Design review of a minibinder against Arabidopsis Expansin-B6

The starting design is a 67-residue minibinder that rests a helix and a strand against the expansin-like EG45 domain of Expansin-B6 from Arabidopsis thaliana. All structures and binding effects here are computed, not measured.

Target sequence: GGACGFAVANPPLYGMVSAGGPSVFNNGIGCGTCFQILCNGHPACSRRPITVTITDECPGGPCASEPAHFDLSGKAMGALARPGQGDRLRSAGVLRVYYIRVECLYRRT

Starting binder sequence: MPKVFDSLEELLKALDEILEKSGGKPARIKFIVHLDEEESIELLLEIMERLGDNPSFVIEIKAKAKQ

Folding the sequences together gives this model.
Amino acid sequence: GGACGFAVANPPLYGMVSAGGPSVFNNGIGCGTCFQILCNGHPACSRRPITVTITDECPGGPCASEPAHFDLSGKAMGALARPGQGDRLRSAGVLRVYYIRVECLYRRT
Amino acid sequence: MPKVFDSLEELLKALDEILEKSGGKPARIKFIVHLDEEESIELLLEIMERLGDNPSFVIEIKAKAKQ
Repeated sequence: GGACGFAVANPPLYGMVSAGGPSVFNNGIGCGTCFQILCNGHPACSRRPITVTITDECPGGPCASEPAHFDLSGKAMGALARPGQGDRLRSAGVLRVYYIRVECLYRRT
Repeated sequence: MPKVFDSLEELLKALDEILEKSGGKPARIKFIVHLDEEESIELLLEIMERLGDNPSFVIEIKAKAKQ
């Protein structure tokens, strides 16, 4: 799956993935890079960081109109949300996120 | 060339100086810092605390594992 050609559901990614806007995808150079992500602008945001791997491109719309944009997978959105609030967060549309780029430290378990 | 830091404390001190000088103006800041996983989580929380809901500020930090 996705523009980077990874098997996103399988180890080590386990569906913790995101598409990146142009600055994040960076014409493919961003493929396989990892980011810690946090949101705070919605009541469903947990204030607990998650880590995702960039596996796809989001080339247009809101993705292209911002300095950096992440189109998180449904699983990643669920992990970003407070317990039981995943569907609220997934239906919120565009969320402001905080992010840093990190080394990919795939958990063995 | 991005400035490289060897600790979270050094990076945060530099970040605070930049934020103070910027006066809330839009800025892009590129840092590299050597952190373990727990420290990188702490960094992200510290960034959120400092920036809050300010939409004008973009910080790009690349955290690398301690080697």

The binder's second helix lies across the target's strands. Its Leu44 sits among target Gln36, Ile37, Leu38, Pro49, Tyr98, Tyr99 and Ile100, flanked by binder Ile41, Leu45 and Met48. The binder's second strand runs beside the target, with Ile61 and Ala63 hydrogen bonding, backbone to backbone, to target Arg101. Every swap below is on the binder and is applied to the best design so far.

With Leu44Asp/Lys64Ala, the binder likely ranks below the starting design, which stays in place. The variant cannot be placed reliably on the target. Leu44 fills a largely hydrophobic patch, whereas Lys64 only grazes target Glu103. The cost of burying a charged aspartate is therefore the more plausible cause, though the two swaps are not tested apart.

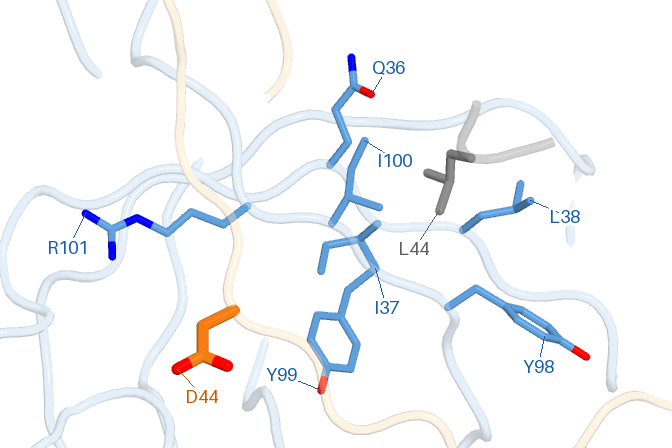
Leu44Asp laid onto the earlier pose, with the old side chain gray, the new one orange and target residues, including Leu38, Tyr98 and Ile100, blue. Only one of the repeated predictions is pictured each time, with dashes for its possible hydrogen bonds; the text follows the consensus of the predictions, so the two can differ.

Computed for Leu45Phe/Lys62Glu: tighter binding to the target. Phe45 keeps the leucine's contact with target Leu38 and also reaches Pro49. Glu62 still lies against target Arg101, but no longer holds a positive charge beside it. Elsewhere, binder Asp53 gains a salt bridge to target Arg96, and Leu44 loses touch with target Ile37. Broader packing and relief of repulsion may both contribute, and both swaps are carried forward.

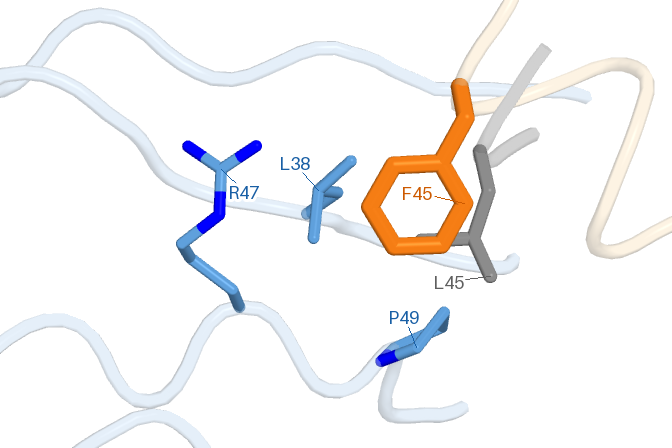
Leu45Phe beside target Leu38, Arg47 and Pro49.

Relative to the best design so far, Ser40Ala leaves the predicted association about the same and is not kept. Ser40, hydrogen bonded to target Gln36 at the start, now only brushes Gln36 and Ile100, as does alanine, so the hydroxyl seems dispensable. The salt bridge from binder Asp53 to target Arg96 disappears at no evident cost.

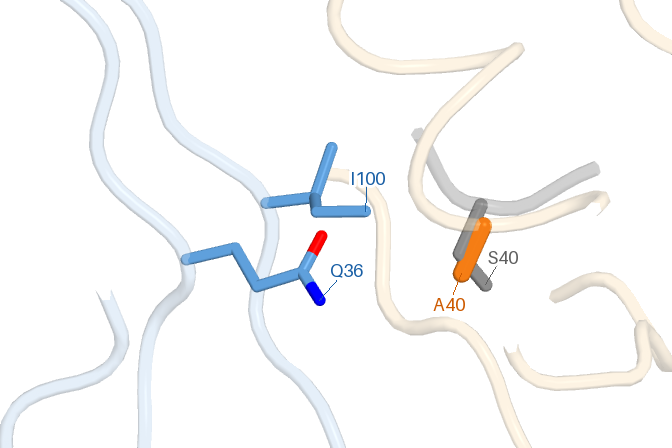
Ser40Ala with target Gln36 and Ile100.

The next variant is Phe45Met/Ile61Val/Lys64Asp; its predicted affinity falls, and it is dropped. No dependable bound arrangement emerges. The swaps remove the ring lying on target Leu38 and Pro49, shorten a side chain resting on target Ile100, and put an acid near target Glu103. Any of these could hurt.

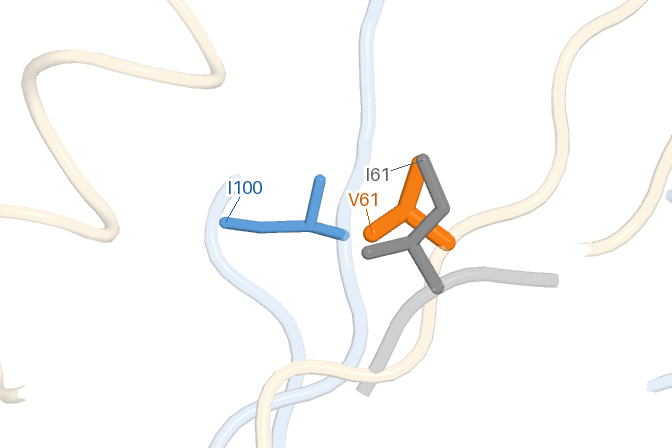
Ile61Val next to target Ile100.

With Ala65Arg, the binder likely ranks alongside the best design so far, so the swap is not adopted. Alanine hardly reaches target Glu103, while arginine makes a backbone hydrogen bond to it and leans on target Leu105. These added contacts bring no clear benefit, perhaps because holding a long, flexible side chain still has its own cost.

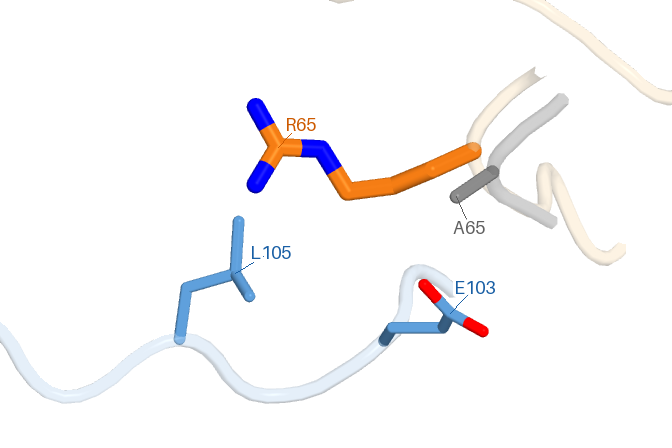
Ala65Arg with target Glu103 and Leu105.

For Ile41Val, computed binding is essentially unaltered, and Ile41 stays. Isoleucine skims target Gln36 and Pro49, and the shorter valine settles against Pro49. Either branched hydrophobic residue appears adequate at this edge of the patch.

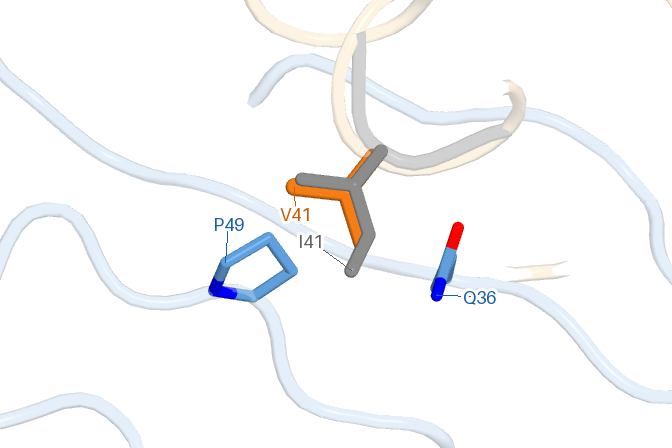
Ile41Val near target Gln36 and Pro49.

Compared with the best design so far, Ala65Asn makes little difference to the modelled association and is set aside. Asparagine turns alanine's glancing contact with target Glu103 into packing and hydrogen bonds, including one through the backbone. Such bonds may do little more than replace those the same groups make with water.

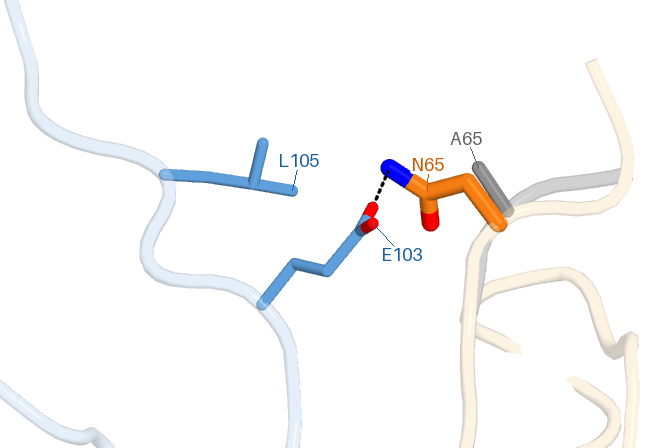
Ala65Asn with target Glu103 and Leu105.

Arg28Ile follows, with predicted affinity roughly matching the best design so far, and is not retained. Arg28, on the binder's first strand, only just reaches target Ser23 and Pro67, and isoleucine makes no lasting contact. Binder Asp53 loses its salt bridge and backbone hydrogen bond to target Arg96, while binder Asn54 gains a backbone bond there. Position 28 looks peripheral.

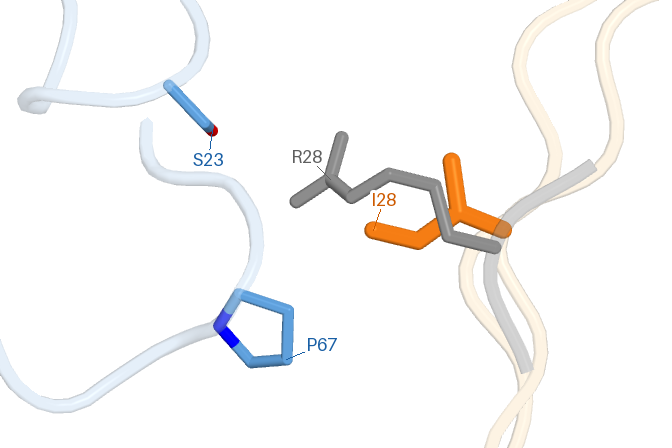
Arg28Ile with target Ser23 and Pro67.

With Ala27Val/Ala63Val/Ala65Arg, the binder is predicted to rank above the best design so far, and all three swaps go forward. Val63 keeps the backbone pairing with target Arg101 and adds packing against Ile100. Arg65 rests on target Glu103, position 27 has no stable target contact before or after, and binder Leu51 now meets target Tyr98. Valine suits strands, and Ala65Arg alone was neutral, so Val63 is a reasonable candidate for the gain. Its effect is not isolated, however.

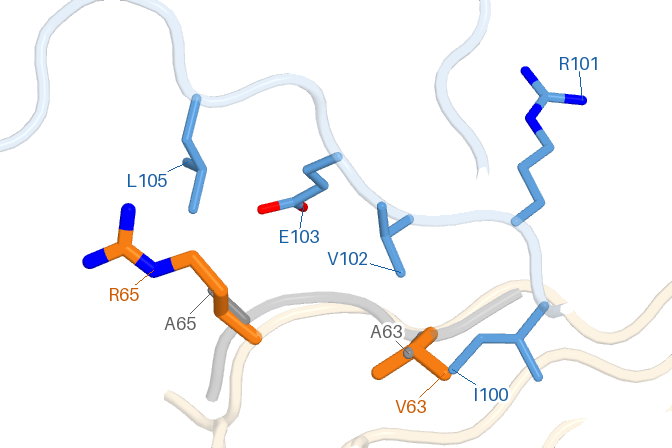
Ala63Val and Ala65Arg along target Ile100, Arg101, Val102, Glu103 and Leu105.

Computed for Ile41Asn/Leu43Pro/Arg65Thr: far weaker binding, so the design is discarded. It has no trustworthy pose. Leu43 lies on target Ile100 from within the binding helix, where proline, lacking a backbone amide hydrogen, could distort the fold. The polar asparagine near target Pro49 and the loss of arginine beside target Glu103 may add to the damage.

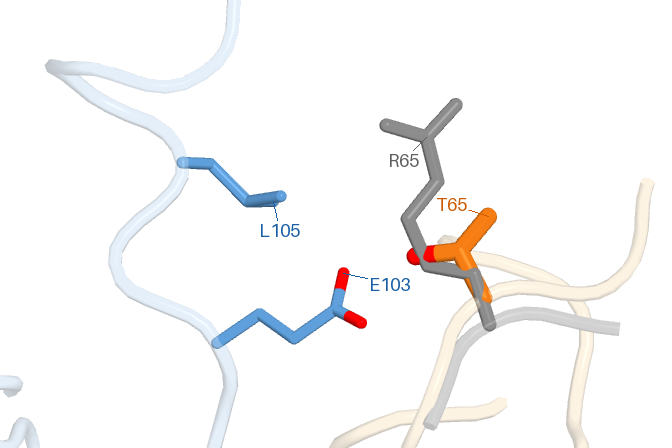
Arg65Thr with target Glu103 and Leu105.

Relative to the best design so far, Phe45Leu/Ile61Val/Val63Leu greatly weakens the predicted association and is rejected. Phe45 now covers target Leu38 and Arg47, which leucine scarcely reaches. Leu63 lies against target Val102 where valine met Ile100. Meanwhile, Val61 picks up target Ile100, binder Ile41 gains target Pro49, and the backbone pairing with target Arg101 survives. Strand pairing thus seems insufficient without well-fitting side chains, although no single swap can be blamed.

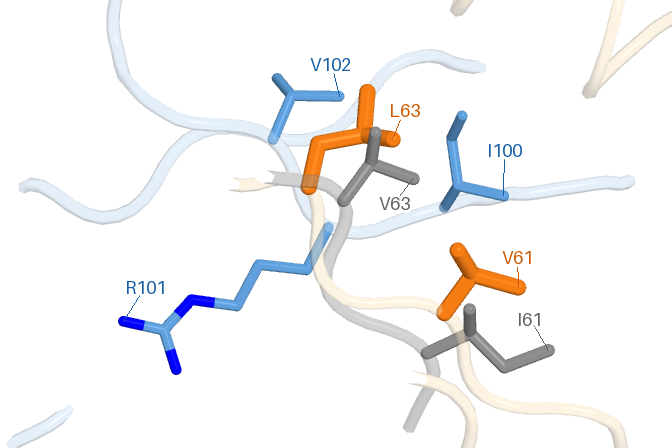
Val63Leu and Ile61Val beside target Ile100, Arg101 and Val102.

The variant Val63Tyr has sharply lower predicted affinity, and valine stays. Valine fits against target Ile100 while its backbone bonds to Arg101, but the tyrosine design finds no convincing placement. The ring is probably too bulky to let the two strands lie together.

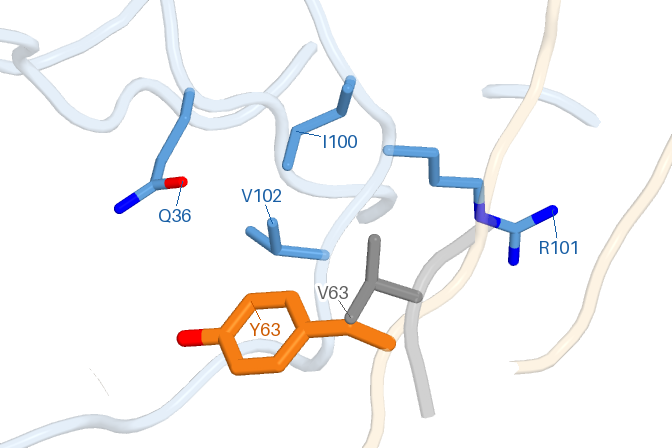
Val63Tyr with target Gln36, Ile100, Arg101 and Val102.

With Leu44Phe, the binder likely ranks far below the best design so far, and leucine remains. Leu44 is closely surrounded by target residues including Leu38, Pro49, Tyr98 and Ile100, and with phenylalanine the binding mode becomes uncertain. Alongside the earlier design containing aspartate here, this suggests that the site needs leucine's shape as well as its hydrophobicity.

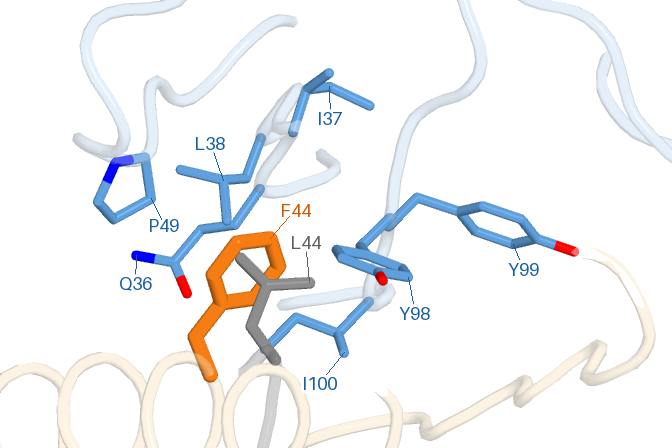
Leu44Phe among target Gln36, Leu38, Pro49, Tyr98 and Ile100.

For Ser40Ile, computed binding is much weaker, and the swap is dropped. Like serine, isoleucine only grazes target Gln36 and Ile100, adding a light touch on Val102, while binder Arg65 gains a backbone hydrogen bond to target Glu103. These contacts do not explain the loss. Since alanine was tolerated, the position may need a small residue, and isoleucine's branch near the backbone could be awkward here.

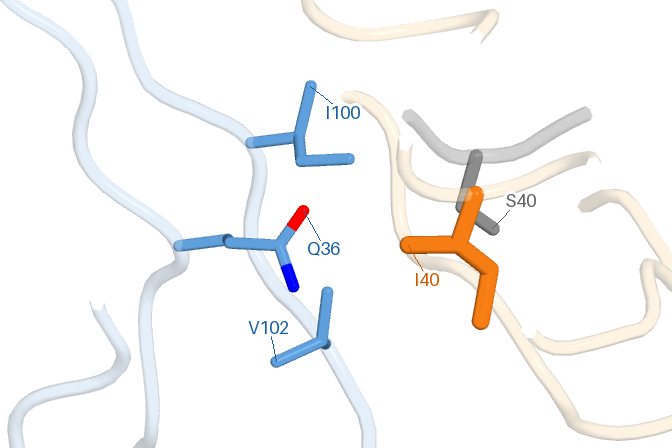
Ser40Ile with target Gln36, Ile100 and Val102.

Against the best design so far, Met48Tyr/Asp53Gln/Ile61Tyr is predicted to weaken the association severely and goes no further. Its contacts cannot be assigned reliably. Beforehand, Met48 fits among target Leu38, Asn40 and Tyr98, Asp53 lightly touches target Arg96, and Ile61 pairs with target Arg101. A rigid tyrosine could crowd either the helix contact or the strand pairing, but the three effects cannot be separated.

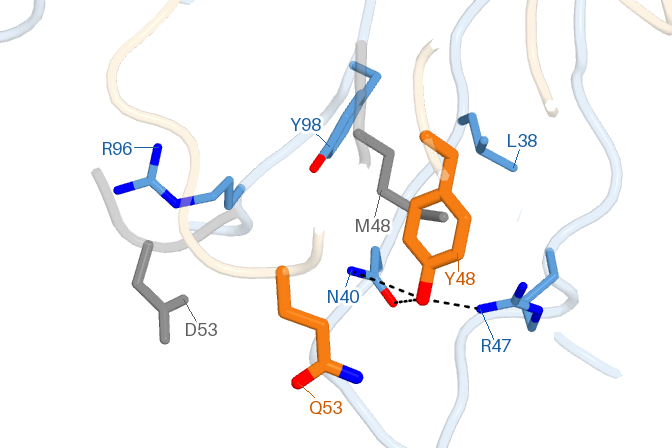
Met48Tyr and Asp53Gln with target Leu38, Asn40, Arg47, Arg96 and Tyr98.

Next is Phe57Tyr; predicted affinity rises, making this the best design so far. Phenylalanine has no persistent target contact, and tyrosine makes only a faint one with target Arg96, too little to account clearly for the gain. The hydroxyl may suit a partly exposed position or help steady the binder itself.

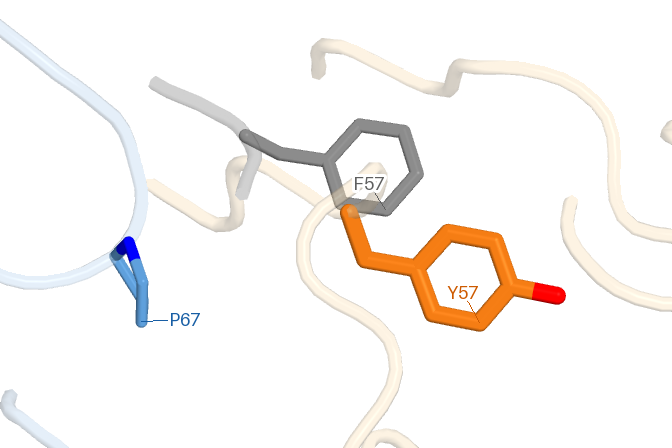
Phe57Tyr with target Pro67.

With Leu51Val, the binder is expected to rank above the best design so far, and the swap is kept. Both side chains rest on target Tyr98, so the contacts offer no clear reason. The shorter valine may let the end of the helix sit more comfortably against the ring.

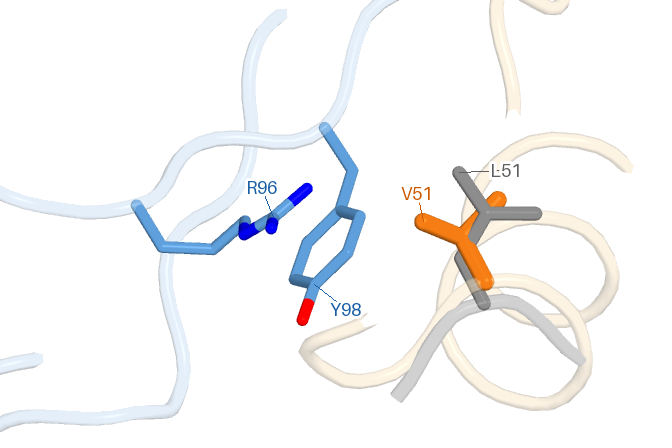
Leu51Val beside target Arg96 and Tyr98.

This last design is the best overall, combining Ala27Val/Leu45Phe/Leu51Val/Phe57Tyr/Lys62Glu/Ala63Val/Ala65Arg. It is predicted to bind far better than the start, and its interface is modelled with confidence.

Final binder sequence: MPKVFDSLEELLKALDEILEKSGGKPVRIKFIVHLDEEESIELLFEIMERVGDNPSYVIEIEVKRKQ

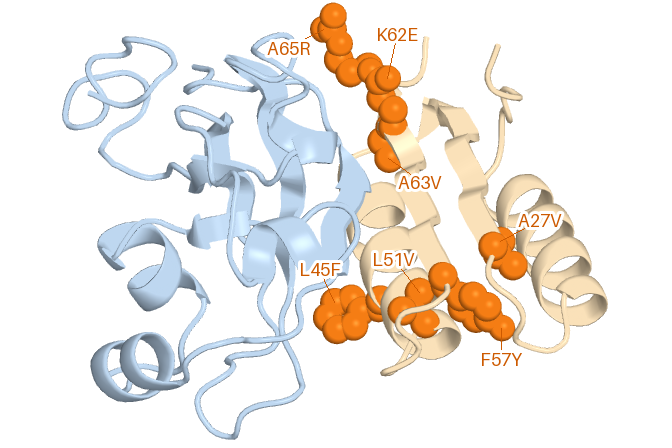
The whole final complex, with the target pale blue, the binder pale orange and side chains that differ from the start as orange spheres.

The predictions favor a binder that lays a hydrophobic helix face over target Leu38, Pro49, Tyr98 and Ile100. On the binder, that means leucine at the central position 44, supported by Leu43, the broad ring of Phe45, flexible Met48 and compact Val51. Position 40 does best small, as serine or alanine, and position 41 accepts isoleucine or valine. In the following loop, binder Gly52 and Asp53 make backbone hydrogen bonds to target Tyr98 and Arg96, respectively.

They also favor a strand that pairs with target Arg101 through the backbones of binder Ile61 and Val63, with binder Val58 against target Pro67 and tyrosine at position 57. The best design has complementary charges, with salt bridges from binder Glu62 to target Arg101 and from binder Arg65 to target Glu103, although extra contacts at 65 alone bring no clear gain. The clearest things to avoid are aromatic bulk at binder positions 44 and 63 and a larger branched residue at 40. Designs with several swaps also argue, less directly, against a charge at 44, proline within the helix, and tyrosines at 48 and 61.